# An antibody Fv modelled against an Activator of Hsp90 ATPase homologue 1/2-like C-terminal domain-containing protein

Target sequence: MGHNIYFDLYINASKQQVFDAFCLPEHLNSWWTLKSSGQPELGATYNLNFTDTYNWFAKVSDIKPNEHFYLKMVNSDNDWMSTTFGITLEEDNNRTLVKFSHINWLENNHHYRFSAFCWSQLLQGLKNYIEKDIIIPFEKRN

Starting Fv: VH: EVQLVESGGGLVQPGGSLRLSCAASGFDLIDGKIHWVRKAPGKGLEWVARIQIVNGYTRYADSVKGRFTISADTSKNTAYLQMNSLRAEDTAVYYCSRYRIEDDEAKDYWGQGTLVTVSS VL: DIQMTQSPSSLSASVGDRVTITCRASQDVGIQLAWYQEKPGKAPKLLIYSASTLVSGVPSRFSGSRSGTDFTLTISSLQPEDFATYYCQQKNLSSWTFGQGTKVEIK

Backbone model:
Amino acid sequence: MGHNIYFDLYINASKQQVFDAFCLPEHLNSWWTLKSSGQPELGATYNLNFTDTYNWFAKVSDIKPNEHFYLKMVNSDNDWMSTTFGITLEEDNNRTLVKFSHINWLENNHHYRFSAFCWSQLLQGLKNYIEKDIIIPFEKRN
Amino acid sequence: EVQLVESGGGLVQPGGSLRLSCAASGFDLIDGKIHWVRKAPGKGLEWVARIQIVNGYTRYADSVKGRFTISADTSKNTAYLQMNSLRAEDTAVYYCSRYRIEDDEAKDYWGQGTLVTVSS
Amino acid sequence: DIQMTQSPSSLSASVGDRVTITCRASQDVGIQLAWYQEKPGKAPKLLIYSASTLVSGVPSRFSGSRSGTDFTLTISSLQPEDFATYYCQQKNLSSWTFGQGTKVEIK
Repeated sequence: MGHNIYFDLYINASKQQVFDAFCLPEHLNSWWTLKSSGQPELGATYNLNFTDTYNWFAKVSDIKPNEHFYLKMVNSDNDWMSTTFGITLEEDNNRTLVKFSHINWLENNHHYRFSAFCWSQLLQGLKNYIEKDIIIPFEKRN
Repeated sequence: EVQLVESGGGLVQPGGSLRLSCAASGFDLIDGKIHWVRKAPGKGLEWVARIQIVNGYTRYADSVKGRFTISADTSKNTAYLQMNSLRAEDTAVYYCSRYRIEDDEAKDYWGQGTLVTVSS
Repeated sequence: DIQMTQSPSSLSASVGDRVTITCRASQDVGIQLAWYQEKPGKAPKLLIYSASTLVSGVPSRFSGSRSGTDFTLTISSLQPEDFATYYCQQKNLSSWTFGQGTKVEIK
């Protein structure tokens, strides 16, 4: 039995713009991570980098360009190890509905609840990045 | 007051090199991107290159890729455009520019431009 | 790469005329579309951002609209200071693309 985090948000951009911003390392490093690497291809490994020595690894578990993208954790903090996160995108009247999920948490503990709050802040950052070209320096990101 | 000031333009022979500078004041470059845009005589505006300062990511127009390099020095609050292997078609006024939306308002800044002339 | 096809390349108009300039994106750019005014010897001046939002201090005779990948700049009543070259520009996170420009001349 797992616990899941879900968020829906609208972004005033195309599905391609949102897809690229979520999965390409250049963009990941603008709204979330510090020096991540990876390629948006099924089974490819992402390094989700947060400091010079703090790295999480995930594999692309499901992808359809401009439609959906999911990463399954391979090496991370223990609470994330069982989890998968990503987005599904739907076009809605000249904007994109972003359906975010972070699923298969083993416990509804402090880290789970804190991650949900952090995701809400990070997803707002993604929206601001795409719509307004706002780039928050890494040390100020949640 | 926010300002961008370009410098380093001049006359250069084909195949030569120049380095343009974009000195920023009134804001820190680290928080955004710097773009270079040029206007050649009798032509429209053409985007040239961009750097995202915080992480150093760069992008270039196909017309300059491999010949031009954009960079920044945050300690001097200055961006640079190194132009190598210059051609006659690179003759233009070069602008640096910064854009973002904050406080529900577009913050769109341009320098005055610096003229680069590539001629024998 | 995203191409911006702007038309017309030039037009002649009288003070008081309604002027319409169009721009078509080669693919969906969302609302990341701006309109610039350029005069000789001056840097481009932003008029409209996010397809339809007027920059503070720009006269209300300027307006922008979007229908899919088609964008329009309208000047409702042309003034003497409006004779200039106008550009649309898409503002992708990776790169910018300008239209070819529209020169608005006095008739």

The site comprised helical residues within Gln16–Ser30 and Tyr129–Lys132, bordered by loops carrying Asn12, Asn94, Asp133 and Ile135. Antibody residues are prefixed H: (heavy) or L: (light) and numbered sequentially along each chain, while target residues have no prefix. All structures and effects here are a structural model's predictions, plausible but never measured. Each mutant was made from and compared with the template, the best design up to that point.

## CDR-L3 and the heavy-chain contacts with Glu26

The first mutant combined H:Tyr57 to Phe with L:Leu93 to Arg. The tyrosine had touched Glu26 and hydrogen-bonded to Asn29, and the leucine had rested against His27, Tyr129 and Ile130. Computed binding fell sharply, and no reliable complex emerged. Either the lost hydroxyl or a charge in a largely nonpolar patch could have been responsible.

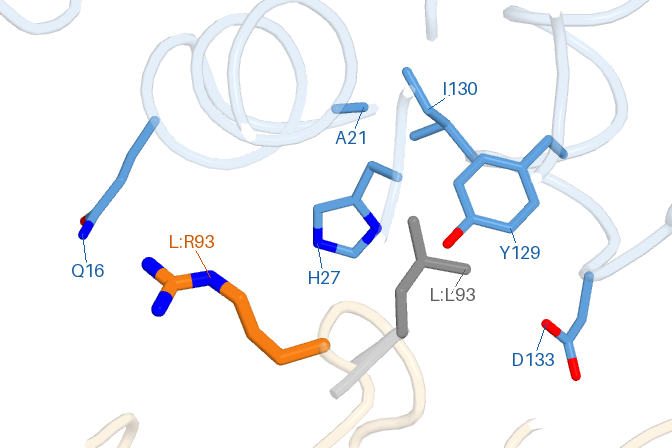
L:Leu93 to Arg near His27, Tyr129 and Ile130, with the old side chain gray, the new one orange and target residues blue. Here and below, any dashes link polar atoms that lie close in one sampled model; the discussion ignores those that don't recur across predictions.

L:Leu93 to Pro changed the same position alone. Computed binding went down. Proline retained only the Ile130 contact, and although L:Ser94 gained a hydrogen bond to His27, the compact ring probably covered too little of the patch.

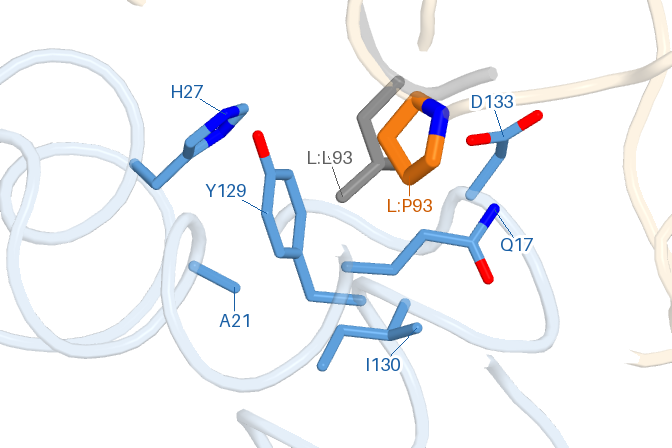
L:Leu93 to Pro, with His27, Tyr129 and Ile130.

The next mutant joined L:Leu93 to Trp with H:Arg50 to Ser and L:Ile31 to Thr. The arginine had formed a salt bridge with Glu26, and the isoleucine had touched Asn12. Computed binding dropped steeply. The model could not place the antibody with confidence, and the loss could not be assigned to any one replacement.

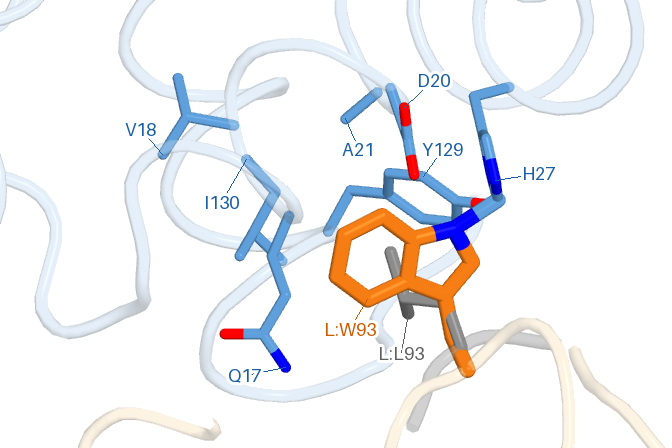
L:Leu93 to Trp, with Ala21, His27, Tyr129 and Ile130.

L:Leu93 to Ser put a small polar group at the His27, Tyr129 and Ile130 contact. This alone sent computed binding far down, again without a dependable pose, suggesting that the leucine's nonpolar bulk helped anchor the complex.

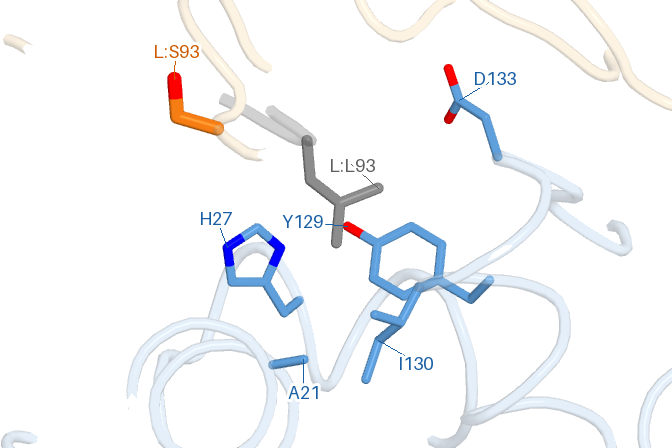
L:Leu93 to Ser, laid onto the template's pose beside His27, Tyr129 and Ile130.

## CDR-H3, CDR-H2 and CDR-L1

H:Arg100 to Lys altered a residue that lay against Asp133. Computed binding was essentially unchanged. Lysine only grazed Lys132 and Asp133, so the arginine's contact had probably contributed little.

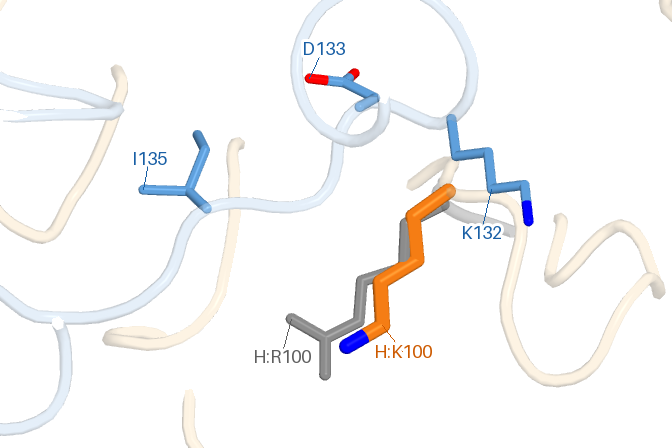
H:Arg100 to Lys, with Lys132, Asp133 and Ile135.

H:Val54 to Ile, H:Arg100 to Trp and L:Gln32 to Lys were then made together. The valine had just reached Ile135 and Pro137, the arginine had contacted Asp133, and the glutamine had hydrogen-bonded to the Asn12 backbone. Computed binding went up, and this mutant became the template. H:Ile54 sat firmly against Ile135 and Pro137, H:Trp100 lay on Asp133, and L:Lys32 bonded to the Ile130 backbone. Fuller nonpolar contact and a positive charge near a helix end may both have helped, but their effects were not separated.

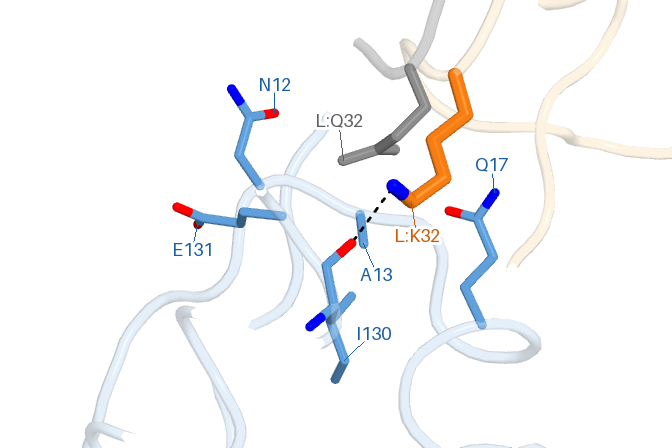
L:Gln32 to Lys, with Asn12, Ile130 and Glu131.

H:Gln52 to Ile was paired with L:Gly30 to Ser. The glutamine had touched Ile135 and hydrogen-bonded to Ser30 and the Glu26 backbone, whereas the glycine had only skimmed Ser14 and Gln17. Computed binding rose, and both replacements were kept. H:Ile52 leaned on Glu26, and L:Ser30 met Ala13 and Ser14. H:Asn55 took over bonding to Ser30, perhaps compensating for the glutamine, while H:Tyr57 lost its bond to Asn29. Neither replacement could be credited alone.

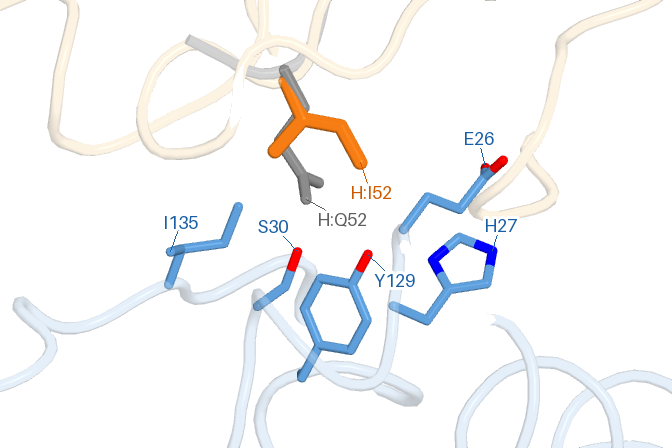
H:Gln52 to Ile, with Glu26, Ser30 and Ile135.

## The light-chain loops and H:Arg59

L:Asp28 to Glu accompanied L:Leu93 to Trp. In this template the aspartate touched Ser14, and the leucine touched Tyr129, Ile130 and Asp133. Computed binding went down a long way. L:Glu28 approached the like-charged Glu91, and tryptophan exchanged the leucine's partners for Ala21. Repulsion, a poorly fitting ring or both could explain the loss.

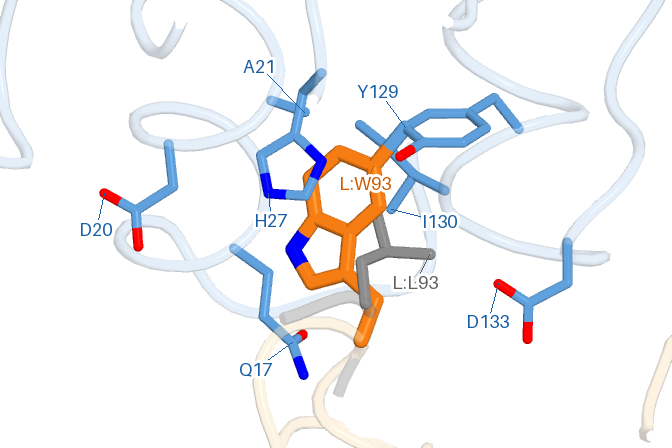
L:Leu93 to Trp, with Ala21, Tyr129, Ile130 and Asp133.

H:Arg59 to Pro and L:Ser94 to Asn changed, respectively, a salt-bridge partner of Glu26 and a hydrogen-bond partner of His27. The result was a large fall in computed binding. L:Asn94 bonded to both Asp20 and His27, but proline made no lasting contact, and H:Ile52 came away from Glu26.

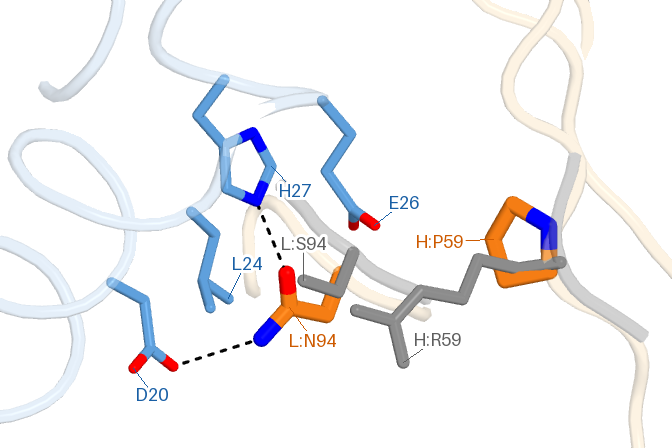
L:Ser94 to Asn and H:Arg59 to Pro, with Asp20, Glu26 and His27.

L:Ser94 to Asn was next made alone, again replacing the serine bonded to His27. Computed binding went up, giving a new template. The longer amide linked Asp20 and His27, a likely source of the gain, although CDR-L1 contacts also shifted. The comparison traced the preceding loss to H:Pro59, which removed a salt bridge and may have strained the backbone.

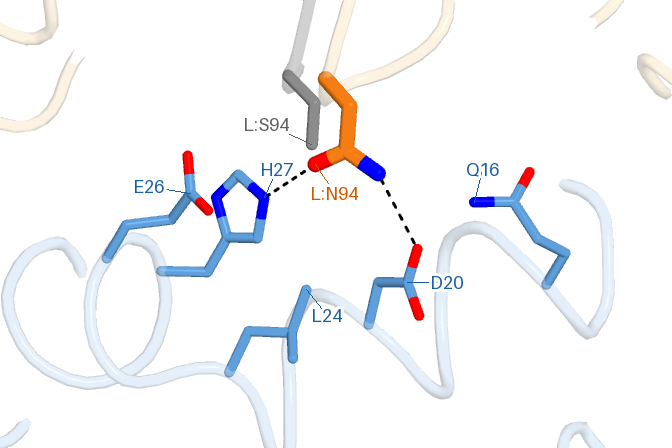
L:Ser94 to Asn, with Asp20 and His27.

## CDR-H3 beside Lys132 and Asp133

H:Asp104 to Ser replaced an acid in marginal contact with Lys132. Computed binding held level, and the template was retained. Serine had no consistent partner, implying that the charge had mattered little.

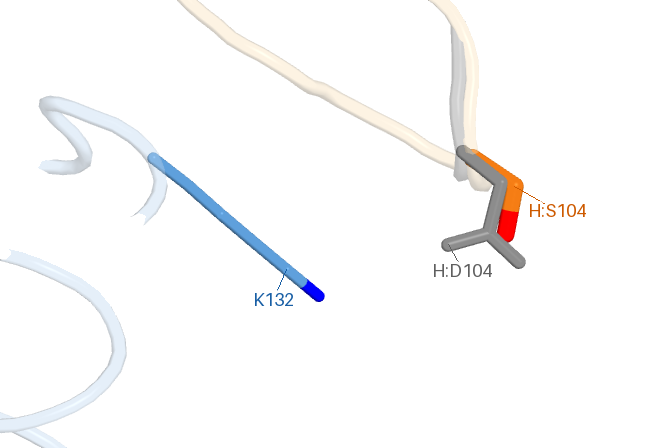
H:Asp104 to Ser, with Lys132.

H:Tyr99 to Phe removed the hydroxyl from a ring that brushed Asp133. Computed binding hardly moved, so the tyrosine stayed. Phenylalanine made the same faint contact, as expected of a peripheral position.

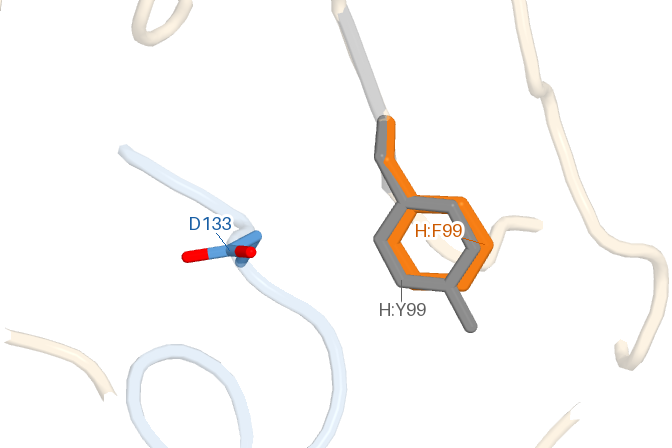
H:Tyr99 to Phe, with Asp133.

## CDR-H2 and the light-chain contacts

H:Asn55 to Lys changed a residue that touched Asn29 and hydrogen-bonded to Ser30 and the Glu26 backbone. Computed binding declined. Lysine reached instead to Leu34, apparently too long to reproduce the amide's close-range bonds.

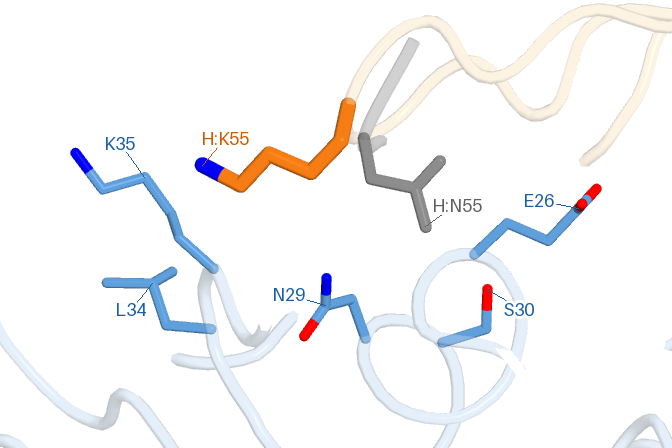
H:Asn55 to Lys, with Glu26, Asn29, Ser30 and Leu34.

H:Tyr57 to Leu, L:Ser30 to Phe and L:Leu93 to Phe formed one mutant. The tyrosine had covered Pro25 and Glu26, the serine had bonded to the backbones of Ala13 and Asn94, and the leucine had contacted Ala21, His27, Tyr129 and Ile130. Computed binding fell heavily. H:Leu57 lost Pro25, L:Phe30 made contact without hydrogen bonds, and L:Phe93 shifted toward Gln17, away from Tyr129 and Ile130. Any of these could have contributed.

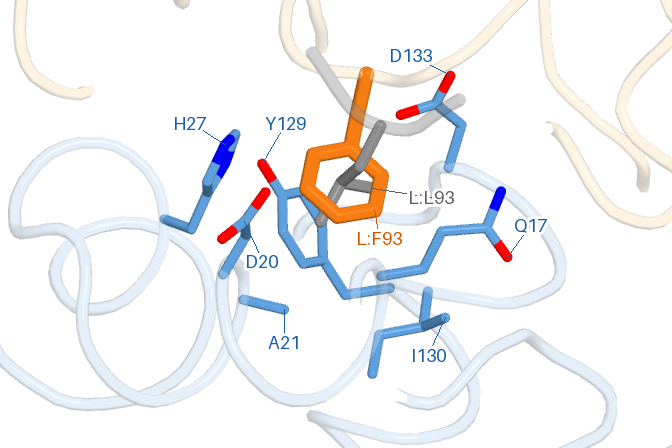
L:Leu93 to Phe, with Gln17, Ala21, His27, Tyr129 and Ile130.

L:Ser30 to Asn revisited the residue bonded to the Ala13 and Asn94 backbones. Computed binding stayed about the same, and serine was kept. Asparagine preserved those bonds, suggesting that either small polar side chain could serve.

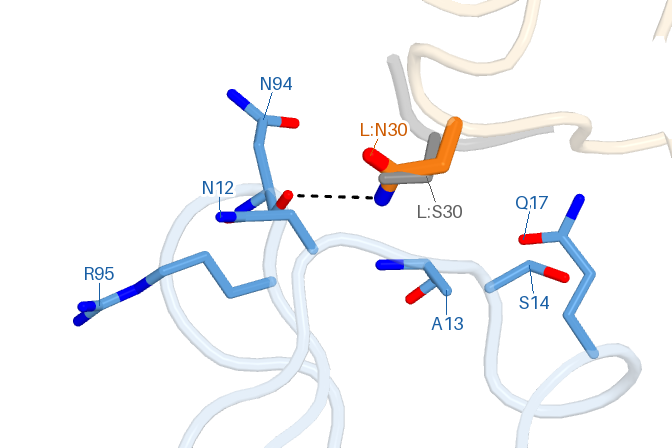
L:Ser30 to Asn, with Ala13, Ser14 and Asn94.

H:Tyr57 to Phe was made alone, at the ring lying on Pro25 and Glu26. Computed binding showed no clear change, and the template stood. Phenylalanine maintained both contacts, so the hydroxyl appeared dispensable here. That did not settle its role in the first mutant, whose template still had the Asn29 bond.

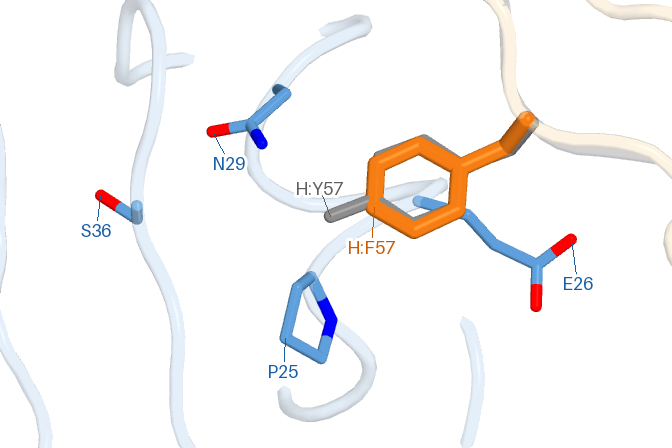
H:Tyr57 to Phe, with Pro25, Glu26 and Asn29.

## The resulting interface

The best design carried H:Ile52, H:Ile54, H:Trp100, L:Ser30, L:Lys32 and L:Asn94. Its computed binding was far above that of the starting Fv, and its interface was modelled with confidence.

Final Fv: VH: EVQLVESGGGLVQPGGSLRLSCAASGFDLIDGKIHWVRKAPGKGLEWVARIIIINGYTRYADSVKGRFTISADTSKNTAYLQMNSLRAEDTAVYYCSRYWIEDDEAKDYWGQGTLVTVSS VL: DIQMTQSPSSLSASVGDRVTITCRASQDVSIKLAWYQEKPGKAPKLLIYSASTLVSGVPSRFSGSRSGTDFTLTISSLQPEDFATYYCQQKNLNSWTFGQGTKVEIK

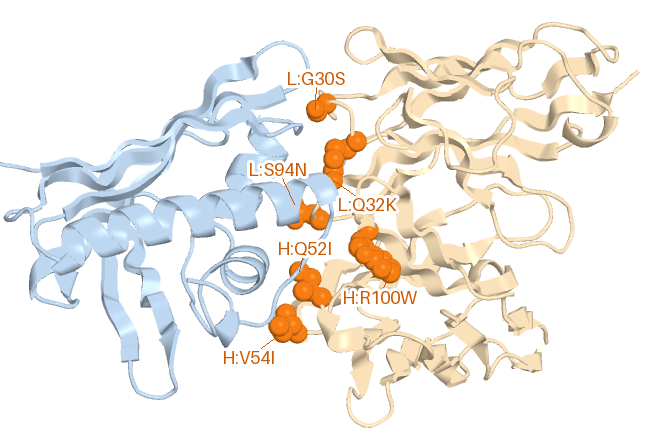
The final complex, with the target pale blue, the antibody pale orange and side chains that differ from the start as orange spheres.

The predictions favored a medium-sized aliphatic residue, leucine, at L:93 against Tyr129 and Ile130, with asparagine at L:94 bridging Asp20 and His27. Around Glu26 they favored arginine at H:59, a short amide at H:55 and an aromatic ring at H:57. The salt bridges from H:Arg50 to Glu26 and H:Lys33 to Asp133, and the backbone bond from H:Ile101 to Lys132, persisted but were never tested individually. Isoleucines at H:52 and H:54, tryptophan at H:100, lysine at L:32 and serine at L:30 were favored only in combinations, with asparagine also acceptable at L:30. H:99 and H:104 tolerated the replacements tried.

The predictions argued against serine or proline at L:93, proline at H:59 and lysine at H:55. Arginine or an aromatic ring at L:93, and glutamate at L:28 near Glu91, also looked unfavorable, though each appeared only alongside other replacements.